# Minibinder design against a Negativicutes phosphoesterase

The target was a phosphoesterase from Negativicutes, or possibly one domain of it.

Target sequence: MRIGVISDTHGVKKAMDRVILDAGKVDLWLHAGDYSQDAPYLEAKTGVPVYAVCGNCDVYEDRGPVELVTKLEGTTLAMVHGNRYVSRSRWDNLIYWGQEKNAQVVVFGHIHTPVNEVIDGILVINPGSAAKPRGDVPTYGILTLEKGRAPFFEVRELAK

Starting binder sequence: MITAEFESPKGLIVRIEAKSERSPTLEVKVKRKDSKEWIDITLVFPSSGKPPTKAQLKYVAWIA

The predicted pose of the binder on its target:
Amino acid sequence: MRIGVISDTHGVKKAMDRVILDAGKVDLWLHAGDYSQDAPYLEAKTGVPVYAVCGNCDVYEDRGPVELVTKLEGTTLAMVHGNRYVSRSRWDNLIYWGQEKNAQVVVFGHIHTPVNEVIDGILVINPGSAAKPRGDVPTYGILTLEKGRAPFFEVRELAK
Amino acid sequence: MITAEFESPKGLIVRIEAKSERSPTLEVKVKRKDSKEWIDITLVFPSSGKPPTKAQLKYVAWIA
Repeated sequence: MRIGVISDTHGVKKAMDRVILDAGKVDLWLHAGDYSQDAPYLEAKTGVPVYAVCGNCDVYEDRGPVELVTKLEGTTLAMVHGNRYVSRSRWDNLIYWGQEKNAQVVVFGHIHTPVNEVIDGILVINPGSAAKPRGDVPTYGILTLEKGRAPFFEVRELAK
Repeated sequence: MITAEFESPKGLIVRIEAKSERSPTLEVKVKRKDSKEWIDITLVFPSSGKPPTKAQLKYVAWIA
């Protein structure tokens, strides 16, 4: 299963279009928030299911869930935007949350910076932002999940 | 425990469970009609302490 991972798109359709073109075929999109309302755009453009959580900029009554936990290809994945867990050196809180969910993969957003690290046996990933990168380079990610194999995440940089 | 079952617009079978009317958490199970394998999805919504809203159910129908 090849999963497109995107976050913090902030309504910028052009950035999402670039991700869609670069990613090619994916089986699922994960959108870690800001704005979760960008998920319908991704679904419409690709015909691919999108799982999304709302972020700190999502203020609408129908904004969707704040946390999503699922099992894909035998891998437990937990997704949260991260605005309540990651503001300074608060990686520990995100890891504790992931452990509470029995997650093998934790997906978050919020900081607009890509992350691809294994911490206490959990693959912790952030796709960064294709729209508003903290650094100079827009990013997204590709997560590969297969039964009997370790999860694999690749941060993908868009045009320089 | 509150439960519901329906077929999504995409033809998937969806089951929803909540521990109570006030639970912010929905346990969702989704499968194809021709499959025996369920995908389990736990969703935590911003809580008001009330039953799942039309918006929450709309979200579940949309991801299925």

All structures and outcomes here were computed rather than measured, with each change judged from a predicted interface.

## 1. D40L + L43R

Both changes fell on the binder's fourth strand, where D40 made a backbone hydrogen bond to target T70 and L43 packed against target P65 and L68. The candidate ranked far worse than the starting design and had no reliable docked position. A charged arginine probably suited that nonpolar patch poorly, though neither change was tested alone.

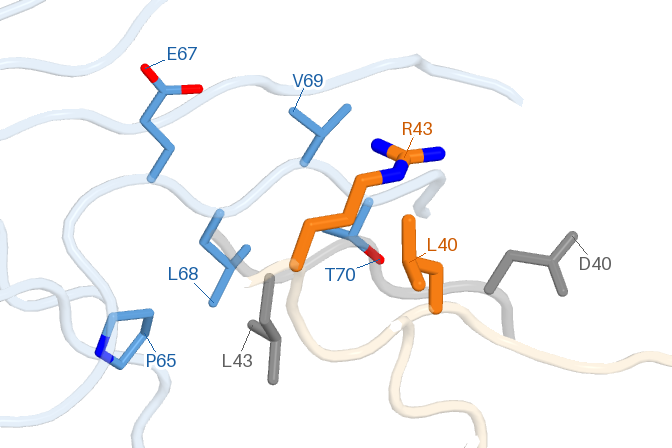
L43R and D40L overlaid on the earlier design's pose near target P65, L68 and T70, with old side chains gray, new ones orange and target residues blue. Each close-up shows one of several predicted models, with close polar atoms joined by dashes; the text goes by what most predictions agree on, which may be fewer bonds.

## 2. D40Y

Binder D40 met target T70 only through the backbone. With tyrosine there, the candidate ranked about level with the starting design, which stayed the running best. The hydrogen bond survived and the ring added no contact, suggesting that this side chain mattered little.

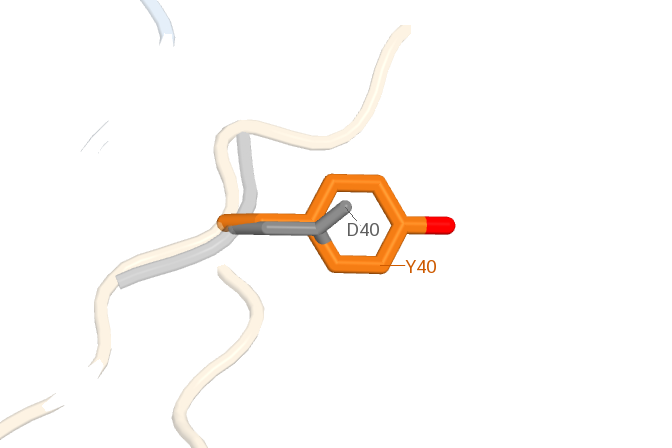
D40Y, with no target residue near enough to be drawn.

## 3. P46V

Binder P46, in the loop after the fourth strand, rested against target R63 and V66. Valine left predicted binding essentially unchanged and was not adopted. It touched only V66, which was apparently enough in this background.

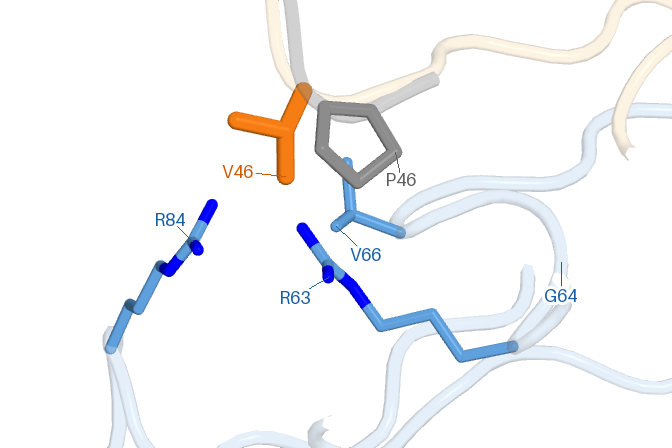
P46V beside target R63, G64, V66 and R84.

## 4. V44L + F45Y

On the fourth strand, V44 paired backbones with target V66 and E67 and packed against both, while F45 lay on target G64 and P65. The candidate scored below the running best. Both new residues kept these contacts, but binder P46 lost target R63 and the binder's helix traded contacts at target V50. The larger side chains may have shifted the fit.

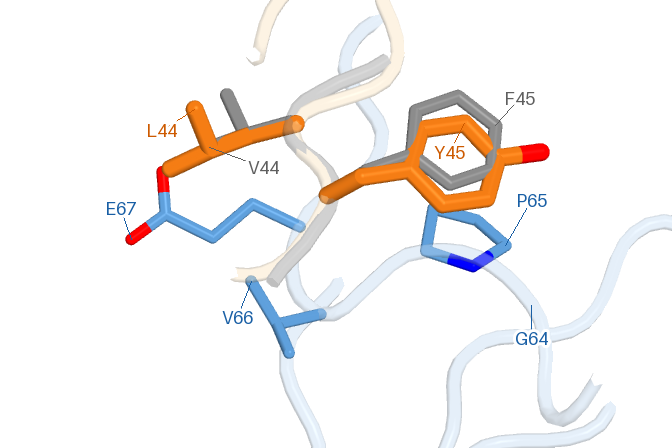
V44L and F45Y along target G64, P65, V66 and E67.

## 5. L43H + Y59W

Binder L43 covered target P65 and L68. From the helix, Y59 also touched P65 and hydrogen-bonded to the backbone of target A52. By the model, this candidate was far less likely to bind, and no dependable pose emerged. A polar ring at 43 or a bulkier one lacking the hydroxyl at 59 could each have been responsible.

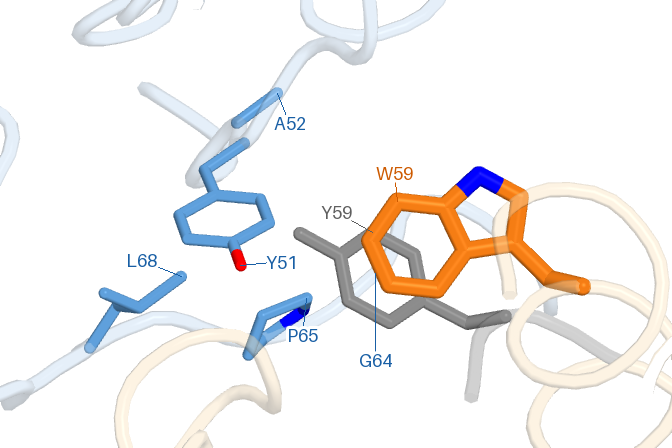
Y59W overlaid on the earlier design's pose near target Y51, A52 and P65.

## 6. K10R

K10, in a binder loop, formed a salt bridge with target E43. Arginine was predicted to boost binding, and this candidate became the running best. R10 kept the bridge and also packed against target P49, so its longer reach and flat guanidinium group probably helped. A salt bridge also appeared between binder K58 and target D62.

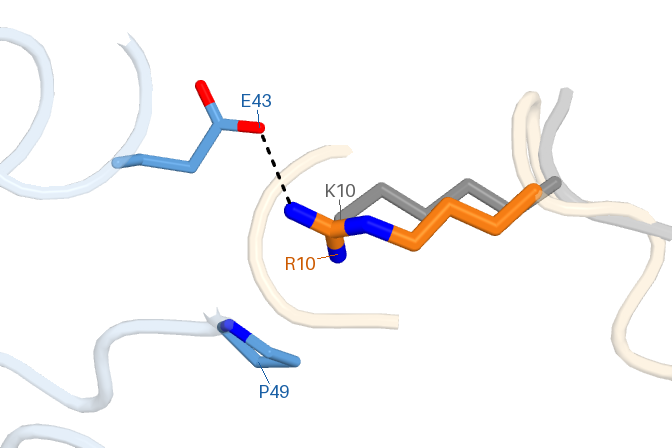
K10R with target E43 and P49.

## 7. L43T

Binder L43 sat against the nonpolar side chains of target P65 and L68. Threonine there ranked worse than the running best. It still reached both, but being shorter and partly polar, it likely covered them less well.

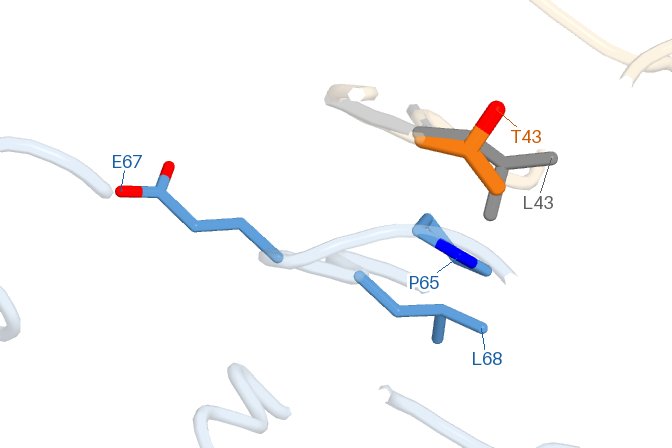
L43T facing target P65, E67 and L68.

## 8. F45L + Y59F

Binder F45 lay across target G64 and P65, and Y59 touched P65 while bonding to the target's A52 backbone. Together, the changes were predicted to diminish binding. L45 lost G64, while F59 packed against target S36, A52, G64 and P65 without the hydrogen bond. The K58 bridge also disappeared. Either change could have carried the cost.

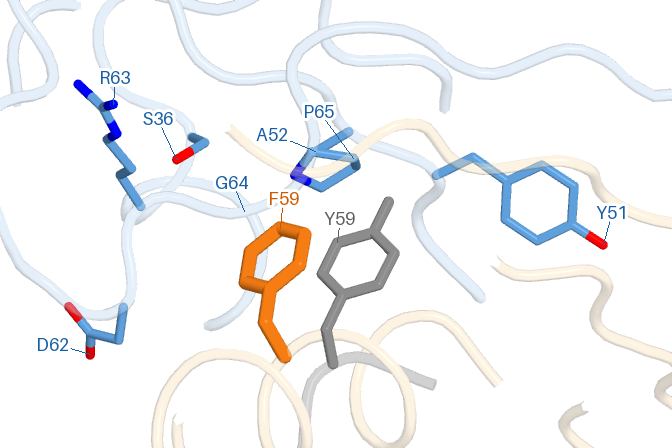
Y59F among target S36, A52, G64 and P65.

## 9. L43F + I63Y

Binder L43 packed against target P65 and L68, and I63, on the helix, against target Y51. The candidate scored far below the running best. F43 kept its partners, but Y63 touched target V50 instead of Y51. Binder V44 and W62 lost some packing and the K58 bridge broke, although Q56 gained a bond to the target's R63 backbone. The added rings may have displaced the binder.

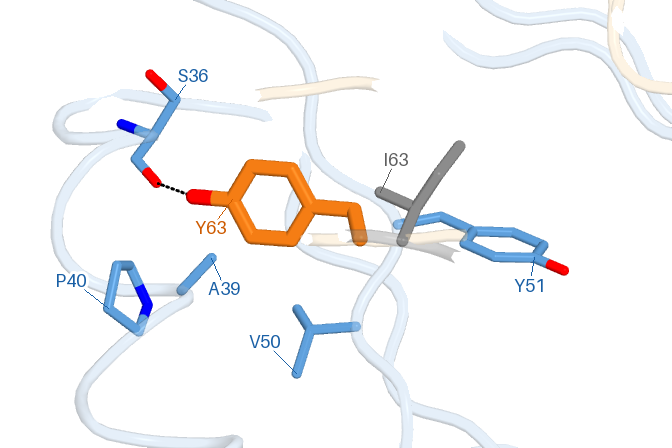
I63Y near target P40, V50 and Y51.

## 10. Y59F

This change removed only the hydroxyl from binder Y59, which bonded to the target's A52 backbone and touched P65. It ranked worse than the running best. The ring packed against target A52, G64 and P65, but the hydrogen bond and the K58 bridge were gone. Wider packing apparently could not replace the hydroxyl's bond.

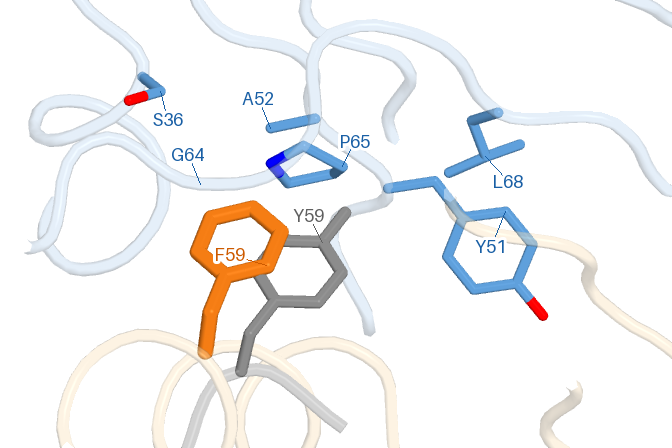
Y59F beside target A52, G64 and P65.

## 11. L43F + F45Y

These two strand residues flanked target P65, with L43 also touching L68 and F45 touching G64. The pair of changes was predicted to diminish binding sharply. Both rings kept those partners, yet binder V44 stopped packing on target V66, W62 left target V50 and the K58 bridge broke. The same losses in candidate 9 pointed toward the shared L43F.

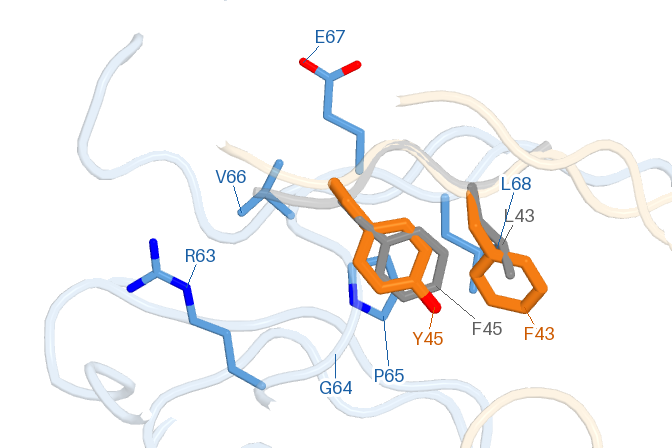
L43F and F45Y near target G64, P65 and L68.

## 12. P46V

Valine again replaced the loop proline that touched target R63 and V66, now with R10 present. This time the candidate scored below the running best. V46 only grazed those residues and the K58 bridge was lost, while binder A55 gained target E61. Proline may have held the loop more snugly, but the contacts did not explain why that would matter only here.

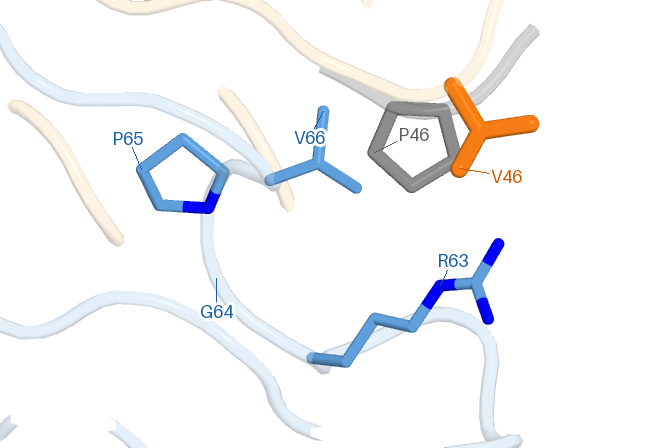
P46V near target R63, G64, P65 and V66.

## 13. E37P + I39Y

Binder E37, in a loop, brushed target K147, and I39, on the fourth strand, brushed target T70 and K71. The model rated the candidate far less likely to bind. P37 made no lasting contact, Y39 only grazed target Y51, and the K58 bridge vanished. These small differences did not explain so large a drop, though proline might have distorted the approach to the strand.

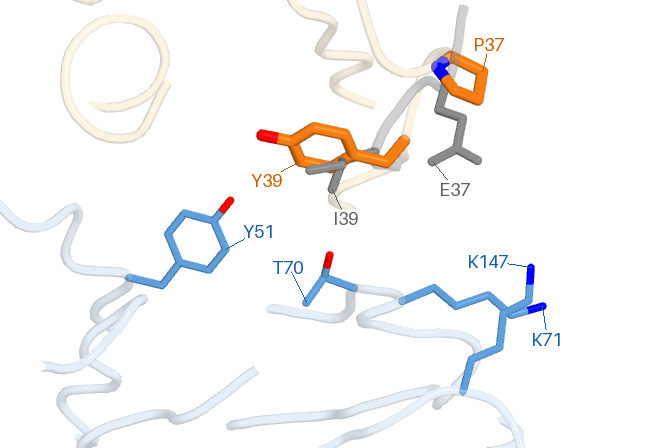
E37P and I39Y with target Y51, T70, K71 and K147.

## 14. D40P + T42I

Binder D40 and T42 made backbone hydrogen bonds to target T70 and V69, respectively. The candidate ranked about the same as the running best and was not carried forward. Both bonds persisted, and P40 added packing against target K71. Main-chain contacts probably explained the tolerance, with proline still able to accept a bond through its carbonyl.

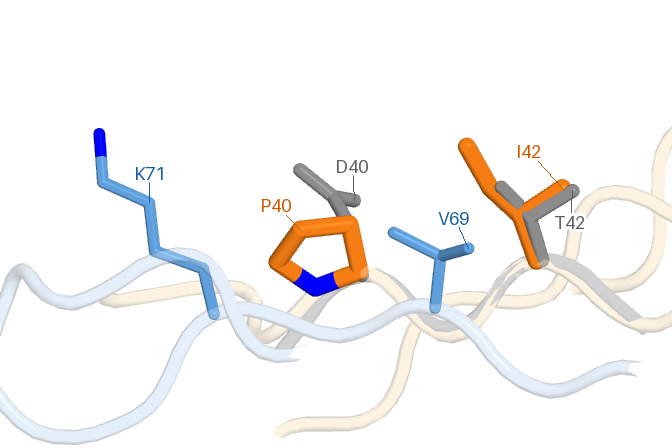
D40P and T42I beside target V69 and K71.

## 15. L43F

Phenylalanine alone replaced the binder leucine that contacted target P65 and L68. It ranked far worse, so this change was enough for a drop like those of candidates 9 and 11. F43 still touched both residues; binder E37 gained a salt bridge to target K147 and K58 lost its own. Since threonine also ranked worse, the site seemed to need leucine's size and shape.

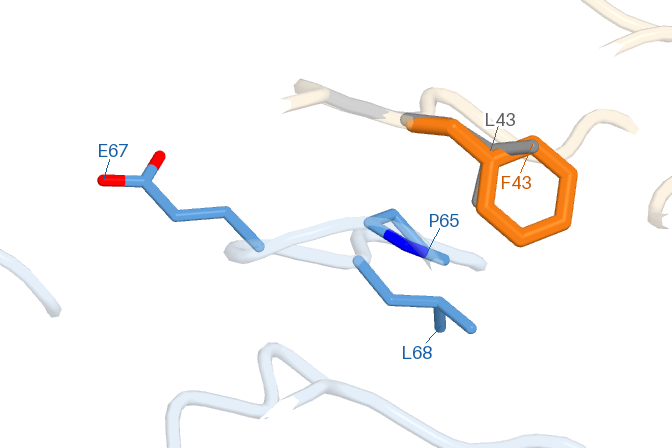
L43F against target P65, E67 and L68.

## 16. I41V

Binder I41, on the fourth strand, packed against target Y51, L68 and T70. Shortening it by one carbon was predicted to diminish binding. V41 reached all three but likely filled the space less fully. Binder W62 also shifted, giving up packing on target A39 and V50 for a backbone bond to V50.

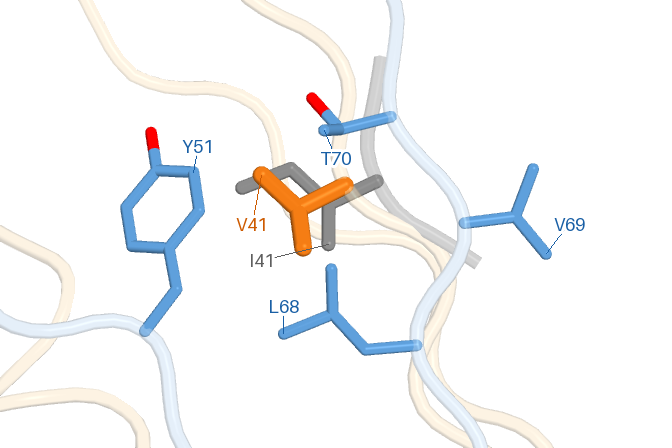
I41V among target Y51, L68, V69 and T70.

## 17. L12N + W62R

L12, on the binder's second strand, had no consistent target contact, while W62, on the helix, packed against target A39, P40, E43 and V50. The candidate scored above the running best and replaced it. N12 stayed clear of the target. R62 still packed on P40 and E43, formed a salt bridge with E43 and hydrogen-bonded to the V50 backbone. Those polar contacts made W62R the likelier contributor, though it was not tested alone.

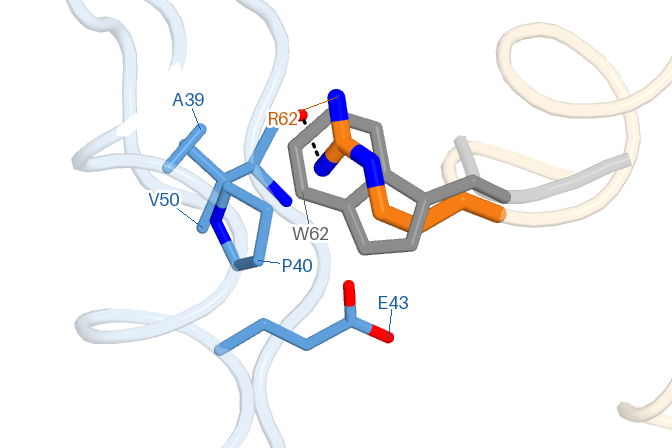
W62R with target A39, P40, E43 and V50.

## The resulting design and what the predictions favor

The best design was candidate 17, carrying K10R + L12N + W62R. It ranked far better than the start, with a confidently predicted interface.

Final binder sequence: MITAEFESPRGNIVRIEAKSERSPTLEVKVKRKDSKEWIDITLVFPSSGKPPTKAQLKYVARIA

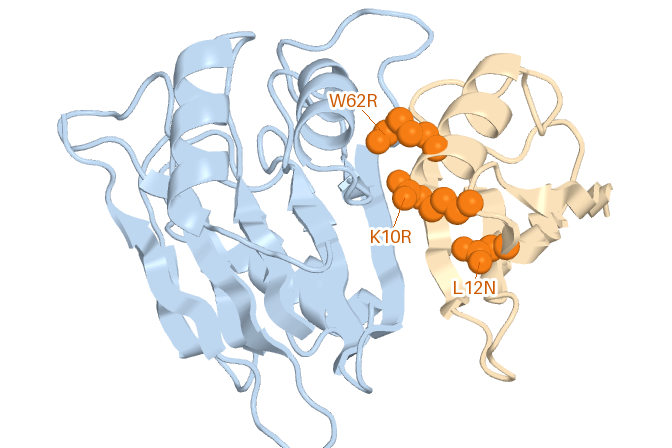
The whole final complex, with the target pale blue, the binder pale orange and the side chains that differ from the start as orange spheres.

The predictions favored a binder strand paired with target V66 through T70, using the backbone at binder positions 40, 42 and 44. Side chains at 40 and 42 appeared fairly free to vary. Those packed against target Y51, P65 and L68 were more demanding: isoleucine was preferred at 41, and leucine at 43, where every candidate with a replacement ranked worse. V44, F45 and I63, changed only in pairs, were safest left alone, as was P46.

Around this core, the model favored tyrosine at binder 59, bonding to the target's A52 backbone, and arginine at 10 and probably 62, both reaching target E43. The K58 bridge seemed dispensable, since the best design lacked it. The predictions argued against an aromatic or polar residue at 43, a shorter one at 41, losing the hydroxyl at 59, and combining proline at 37 with tyrosine at 39.